The target was the UPF0235 protein E6J61_01705 from a Deltaproteobacteria bacterium: MGNDLELRIRAQPGARQTEVNGLHGELLKIRVRARAIEGAANEALLEFLADELQVPRGRCELVSGEKHREKRILVREAPRAHCESVLARWAAQGRTSS

The starting binder was a nanobody, numbered sequentially along its chain: QVQLQESGGGLVQTGGSLRLSCKASGRTFIIARMAWSRQAPGKQREFVASIRRRDGKTYYSGSVKGRFTVSRDNAKETVYLQMNDLKPEDSAVYYCAARLFGLTWPSDGNYDYWGRGTQVTVSS

In silico complex, binder last:
């Protein structure tokens, strides 16, 4: 409800490590440690986001973009202050890595 | 956290001009887009104009296009709304809003932070 979060992601599969790799327009670019297969890449992305946001994996749900690079992910009951702090770190990383 | 503070509202005659300002403070580098919306009594809040922070691309509602200009000063963390050729139907509380990179809080609608608003009143 008031604490639900929607993430807007551009996924890049085939990386050695899952990591935020800057911004694309208004989307977060995330390299995903998985080949370009929908299921494994999506699961790796959801696990990464849950870990970074310190929320249970079960609160993270892919709501669009299952077969596309541009994905929307819902995180239920996300702690707003912490999640925006994580966004701040991700955005700072993007400014230093083009 | 991001805080938004509008200023520049007031009373102006039909055909007149006003310039609104919105200063952002806090973690402003996570802002992807700033916008102006307005709400007249008894009406729903409506989009007026927006500007992307990184490249300055602007968007306008049809009712204000050609009369209003949104602009930015990133060094001051401020966006402006220049309102020309004002009409009585432009009278409203004008709100500044901010949308973050990569995330949205859906319960807040399309924008994640809102200012308190500034009143614009256009007299006949």
């Amino acid at each position: 409800m008031g604490n639900d979060l929607e993430l807007r992601i551009r996924a890049q599969p085939g990386a050695r490590q899952t990591e935020v790799n800057g911004l694309h327009g208004e989307l977060l670019k995330i390299r995903v440690r998985a080949r370009a297969i929908e299921g494994a890449a999506n699961e790796a992305l959801l696990e990464f986001l849950a870990d970074e946001l310190q929320v249970p994996r079960g609160r993270c749900e892919l709501v669009s973009g299952e077969k596309h690079r541009e994905k929307r992910i819902l995180v239920r009951e996300a702690p707003r202050a912490h999640c925006e702090s994580v966004l701040a770190r991700w955005a700072a990383q993007g400014r230093t890595s083009s | 956290q991001v805080q938004l503070q509008e200023s520049g509202g007031g009373l102006v005659q039909t055909g007149g001009s006003l310039r609104l300002s919105c200063k952002a403070s806090g973690r402003t580098f996570i802002i992807a887009r700033m916008a102006w919306s307005r709400q007249a009594p008894g009406k729903q809040r409506e989009f007026v104009a927006s500007i992307r922070r990184r490249d300055g691309k602007t968007y306008y509602s049809g009712s204000v296009k050609g009369r209003f200009t949104v602009s930015r000063d990133n060094a001051k963390e401020t966006v402006y709304l220049q309102m020309n050729d004002l009409k009585p139907e432009d009278s409203a509380v004008y709100y500044c809003a901010a949308r973050l990179f990569g995330l949205t809080w859906p319960s807040d609608g399309n924008y994640d932070y809102w200012g308190r608003g500034t009143q614009v009143t256009v007299s006949s």

The site on the target comprised an N-terminal segment leading into a strand (G2 to I9), a hairpin around E26, and a helix running from R80 to R95. The binder's CDR3 paired with the strand and reached both hairpin and helix, while CDR1 lay mainly against the helix. All structures and binding outcomes described here were computed, and none was measured. Each candidate was compared with the baseline, the best design up to that point.

The first candidate was F29I+R54L. In CDR1, F29 rested on target A88, A91 and R95, while R54 of CDR2 grazed target L23. The pair greatly helped predicted binding and became the baseline. I29 additionally reached target A92, and L54 lay lightly against L23 and G25. A compact side chain may suit the alanine-rich helix face, and losing a positive charge near target R95 may also have helped.

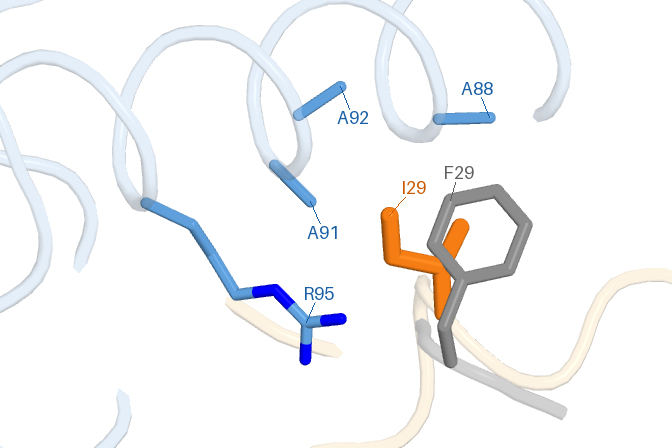
F29I beside target A88, A91, A92 and R95, with the old side chain gray, the new one orange and the target's residues blue. Throughout, dashed lines are the polar contacts of just the one model drawn; a bond that most other predictions lack is treated as absent in the text.

T104G+S107Q altered two CDR3 residues: T104 paired its backbone with target E6, and S107 hydrogen-bonded to the backbone of target G2. The variant was predicted to bind far more loosely, with no reliable placement on the target. Glycine may have loosened the paired strand, or glutamine may have been too long for serine's bond.

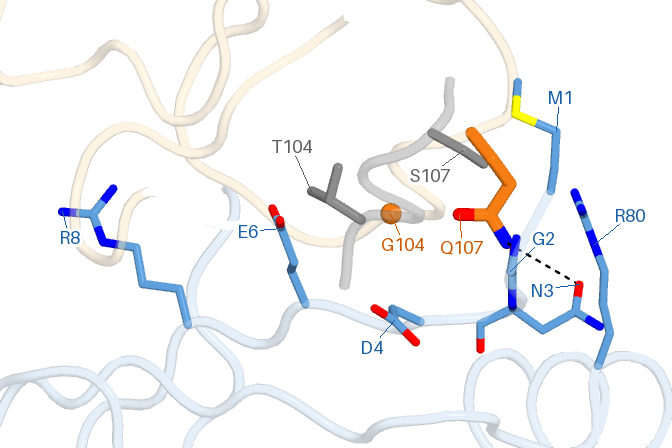
T104G+S107Q near target G2, D4, E6 and R8.

In I29L+Y111F, the isoleucine had covered target A88, A91, A92 and R95, whereas the tyrosine had no stable contact. Against the baseline, this candidate lost on predicted affinity. L29 kept only R95, and binder R27 and I30 each lost a helix contact, suggesting that leucine's different branching unsettled CDR1. F111 remained away from the target.

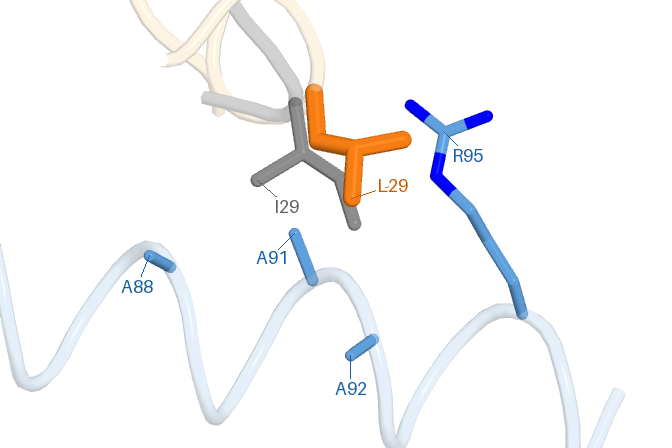
I29L against target A88, A91, A92 and R95.

G102S+P106L changed a glycine that formed backbone hydrogen bonds with target R8 and E26, and a proline resting on target L5. Modelled binding improved greatly, and both mutations were carried forward. S102 retained those bonds, added others to the backbone of target R8 and L28, and packed against L28. L106 paired its backbone with target D4 and contacted D4 and L5. Unlike proline, leucine has an amide hydrogen to donate, which plausibly extended the strand pairing, although either mutation could have driven the gain.

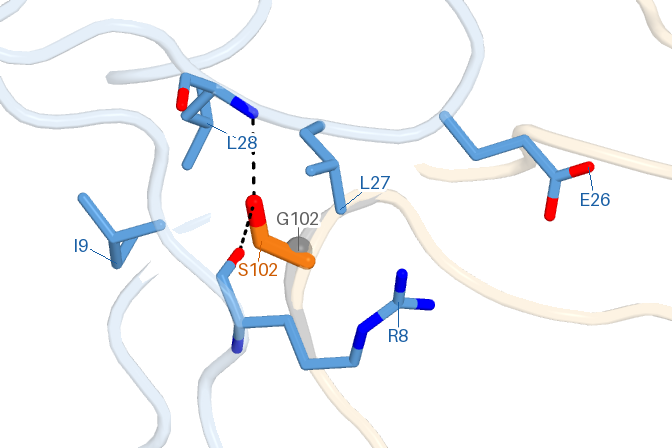
G102S among target R8, E26 and L28.

R33M+Y113R replaced an arginine salt-bridged to target E26 and a tyrosine that packed against and hydrogen-bonded to target E84. This badly hurt predicted binding. M33 scarcely reached E26, and binder R52 lost contact with it. New salt bridges, from binder R113 to E84 and binder R99 to E26, apparently could not compensate for the original bridge and packing.

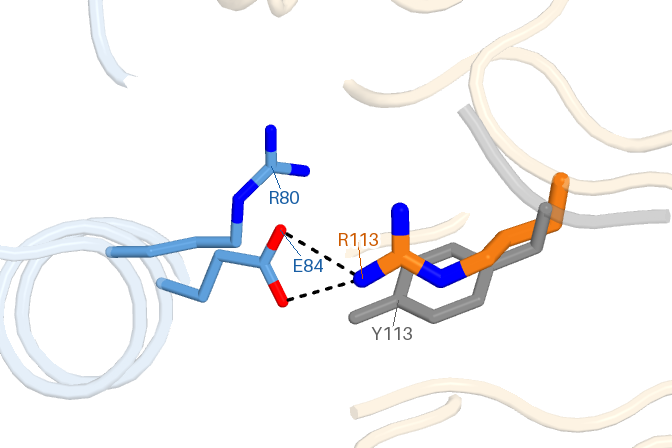
Y113R beside target R80 and E84.

L54W enlarged a residue that lay against target L23. The mutant was expected to bind much more loosely. Tryptophan sat on target G25 and E26 instead, and binder R33 and R52 lost their packing on E26, so the ring probably crowded its neighbours at the hairpin.

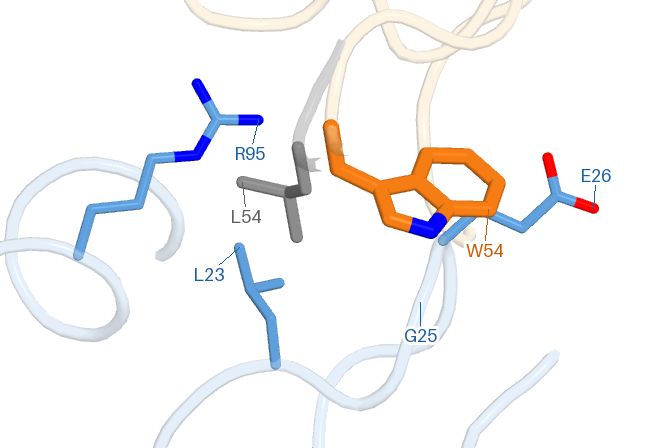
L54W near target L23, G25 and E26.

L100R+L106W exchanged two leucines, the first packed against target E84 and L87, the second against target D4 and L5. The candidate lost heavily on predicted affinity and could not be placed with confidence. Arginine may have brought charge onto a hydrophobic patch, or tryptophan may have been too bulky beside the strand.

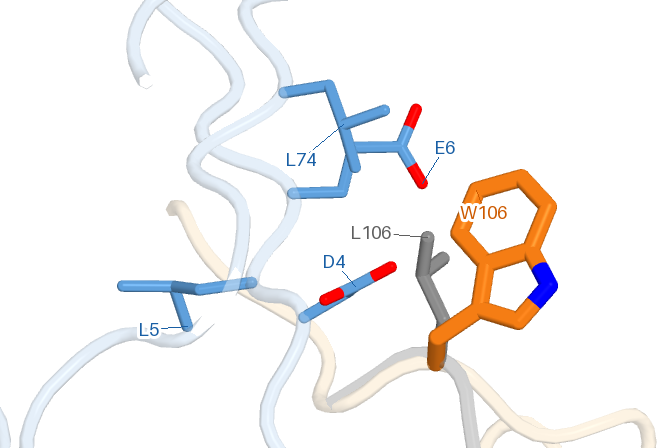
L106W beside target D4, L5 and E6.

R53N+T104S removed an arginine lying near the like-charged target R95 and trimmed the threonine paired with target E6. Computed binding held roughly steady, and the baseline was retained. N53 made no lasting contact, while S104 preserved the backbone pairing. Neither the charge repulsion nor the threonine methyl seemed to matter much.

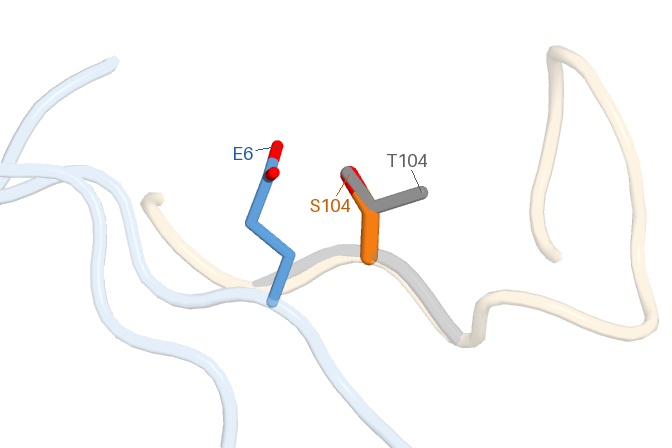
T104S opposite target E6.

In L103V+D108E, the leucine had nestled among target L5, L7 and L87, and the aspartate had formed a salt bridge with target R80. The combination hurt predicted binding. E108 kept the bridge, but V103 no longer reached L7, and binder I29 lost target A91. An underfilled hydrophobic pocket was the likelier cause.

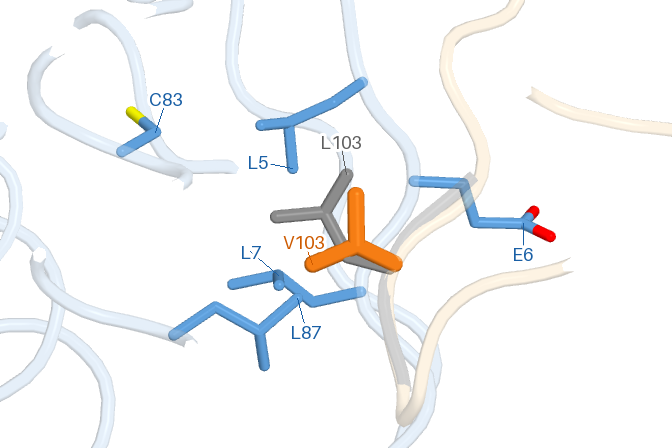
L103V among target L5, L7 and L87.

T104A stripped the hydroxyl from the residue paired with target E6. It was predicted to bind about as tightly as the baseline and was not adopted. The backbone bond survived, implying that this position worked through its main chain. The earlier loss with T104G+S107Q therefore more likely reflected glycine's flexibility or the glutamine than the missing hydroxyl.

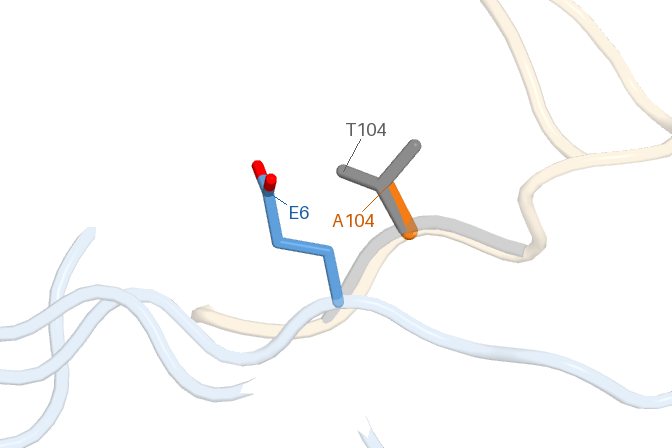
T104A opposite target E6.

L100P placed proline where leucine had packed against target E84 and L87. Against the baseline, it lost decisively on modelled affinity, and no dependable complex emerged. Proline probably both removed that packing and constrained the backbone where CDR3 entered the site.

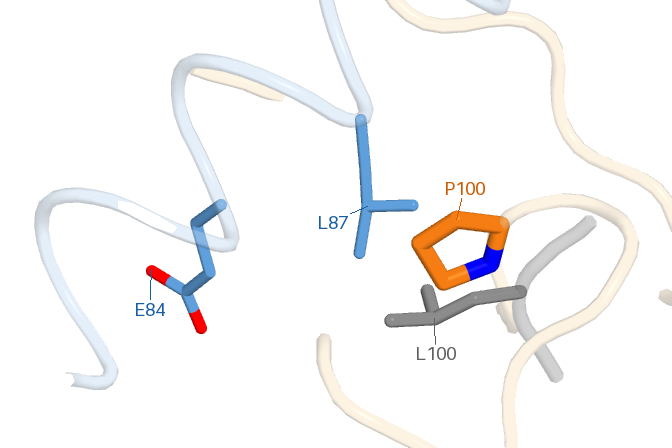
L100P beside target E84 and L87.

R27K+L103N changed an arginine lying along target E84, S85 and A88, and the leucine enclosed by target L5, L7 and L87. Predicted binding deteriorated sharply. K27 only brushed S85, while N103 abandoned the pocket and grazed target E6 and R8. Binder L100 also lost L87. A polar amide was presumably ill suited to a cluster of leucines, though the lysine may have contributed.

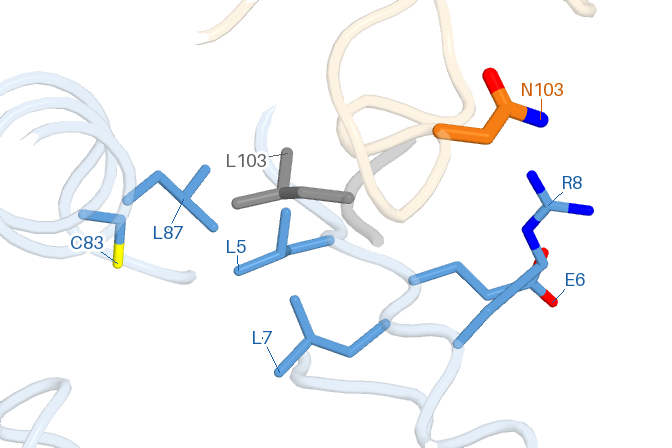
L103N near target L5, E6, L7, R8 and L87.

F101D substituted an acid for the ring packed against target L23 and E26. It severely hurt predicted binding, leaving the binder without a credible position. Aspartate would have sacrificed hydrophobic contact and set a negative charge near E26, both plausible penalties.

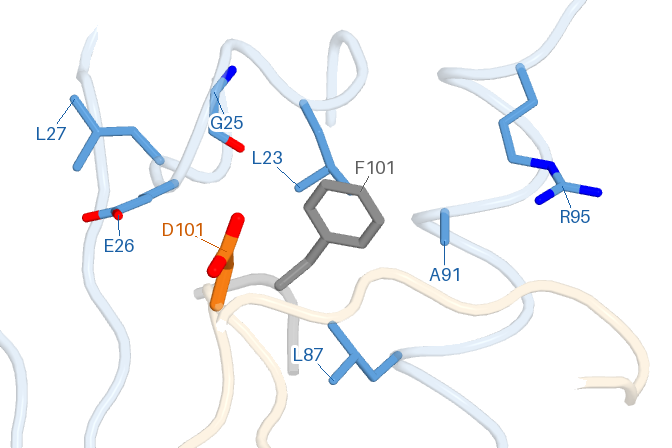
F101D near target L23, E26 and L27.

D112E lengthened a residue whose hydrogen bond with target R80 involved the backbone. The mutant was expected to bind much like the baseline, which stayed in place. E112 had only marginal contact with R80, suggesting that the lost bond had contributed little.

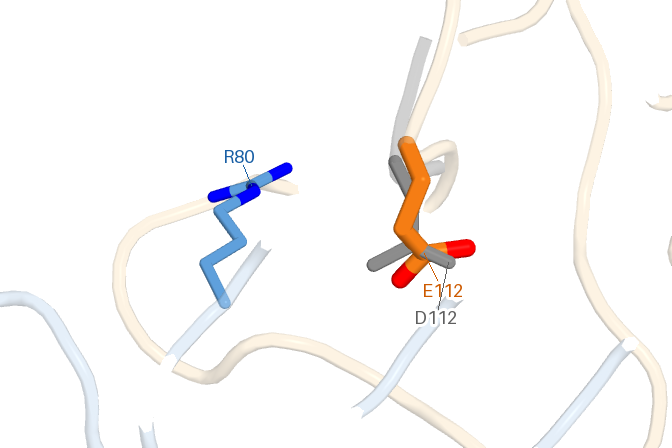
D112E beside target R80.

I29L+L103I swapped isomers at two positions, I29 on target A88, A91 and A92, and L103 among target L5, L7 and L87. This candidate lost on predicted affinity. I103 kept its pocket partners, whereas L29 merely skimmed the helix. Both candidates containing L29 had now fared worse with poorer helix packing, which pointed to a preference for isoleucine, although neither isolated it.

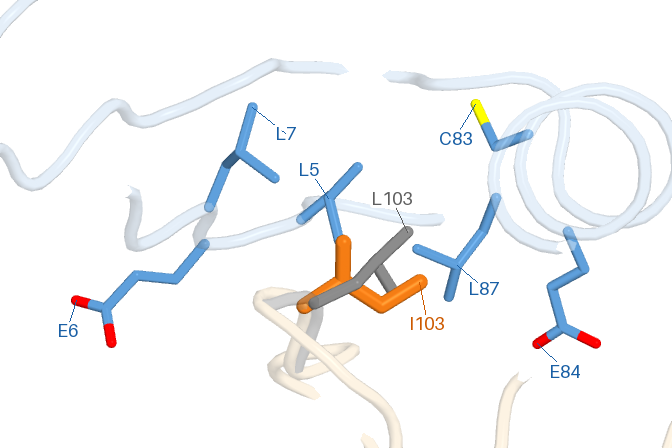
L103I among target L5, L7 and L87.

I30S+S102A altered an isoleucine packed against target E84, L87 and A88, and the serine bonded to target R8, E26 and L28. Computed binding deteriorated greatly. S30 retained only L87. A102 kept the main-chain pairing and the packing on L28, but lost the hydroxyl's bonds to the target backbone. Either loss could have accounted for the result.

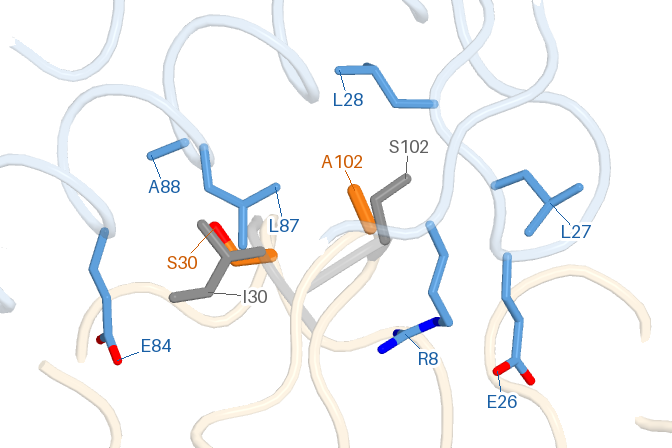
S102A+I30S with target R8, E26, L28, E84, L87 and A88.

D112T returned to the aspartate bonded to target R80, this time removing its charge. It helped predicted binding and entered the baseline. T112 only brushed target R80 and E84, so its own contacts did not explain the gain. Elsewhere, binder R99 formed a salt bridge with target E26, I29 regained target R95, and I30 lost E84. Since glutamate had made no difference, shedding negative charge near E84 was one possible reason.

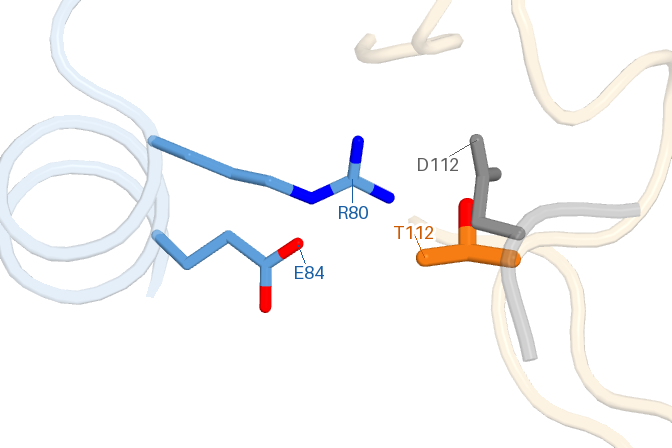
D112T near target R80 and E84.

D108S removed the carboxylate salt-bridged to target R80. The mutant was predicted to bind about as tightly as the baseline and was not retained. S108 made only slight contact with R80, and binder L100 lost target E84. The bridge appeared dispensable, as solvent-exposed ion pairs often are.

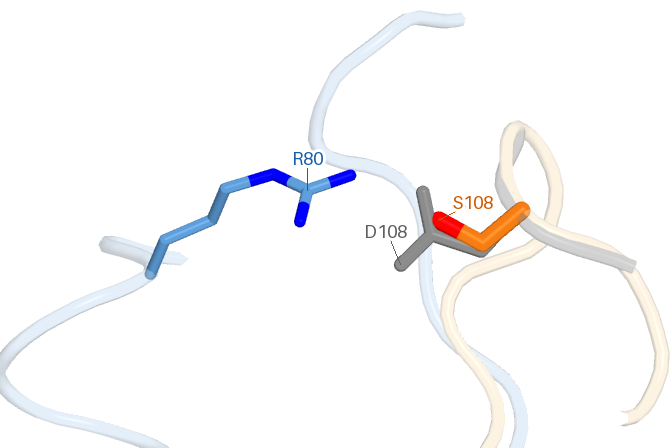
D108S beside target R80.

R53Q+W105L replaced the arginine near target R95 and a tryptophan that spanned target N3, D4, L5, A78, R80, C83 and E84, hydrogen-bonding to E84. Against the baseline, the variant lost heavily on predicted affinity and had no trustworthy placement. Because R53 had earlier been replaced without evident cost, the tryptophan was the likelier cause: leucine could neither cover the same surface nor donate its hydrogen bond.

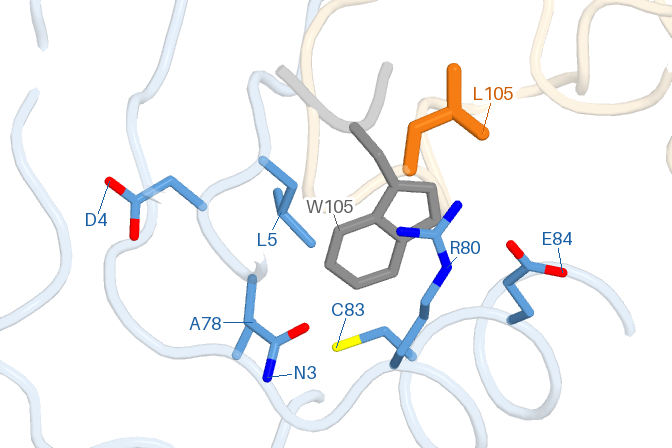
W105L, superimposed on the baseline pose, among target D4, L5, R80, C83 and E84.

The best design overall carried F29I+R54L+G102S+P106L+D112T. It had a confidently modelled interface and was predicted to bind far better than the starting nanobody.

Its sequence was: QVQLQESGGGLVQTGGSLRLSCKASGRTIIIARMAWSRQAPGKQREFVASIRRLDGKTYYSGSVKGRFTVSRDNAKETVYLQMNDLKPEDSAVYYCAARLFSLTWLSDGNYTYWGRGTQVTVSS

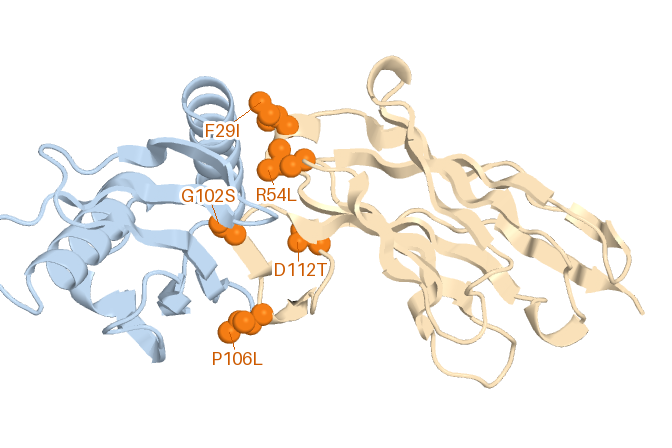
The final complex, with the target pale blue, the binder pale orange and the side chains differing from the start shown as orange spheres.

Taken together, the predictions favored a CDR3 that paired its backbone with the target's N-terminal strand and anchored hydrophobic side chains around it. These were binder L100 against target L87, F101 against L23 and E26, L103 among L5, L7 and L87, and W105 between strand and helix. Serine at binder position 102 and leucine at 106 together added hydrogen bonds to the target backbone. In CDR1, isoleucines at 29 and 30 suited the helix and R33 complemented target E26, while CDR2 position 54 accommodated leucine beside the hairpin. Neutral threonine was preferred to an acid at binder position 112, and positions 53, 104 and 108 tolerated the small polar replacements tried.

The predictions most clearly disfavored proline at binder position 100, an acid at 101 and a bulky ring at 54. Evidence from paired mutations also argued against leucine at 29, a shorter or polar residue at 103, a smaller one at 105, glycine at 104 combined with glutamine at 107, and giving up R33 and Y113 together.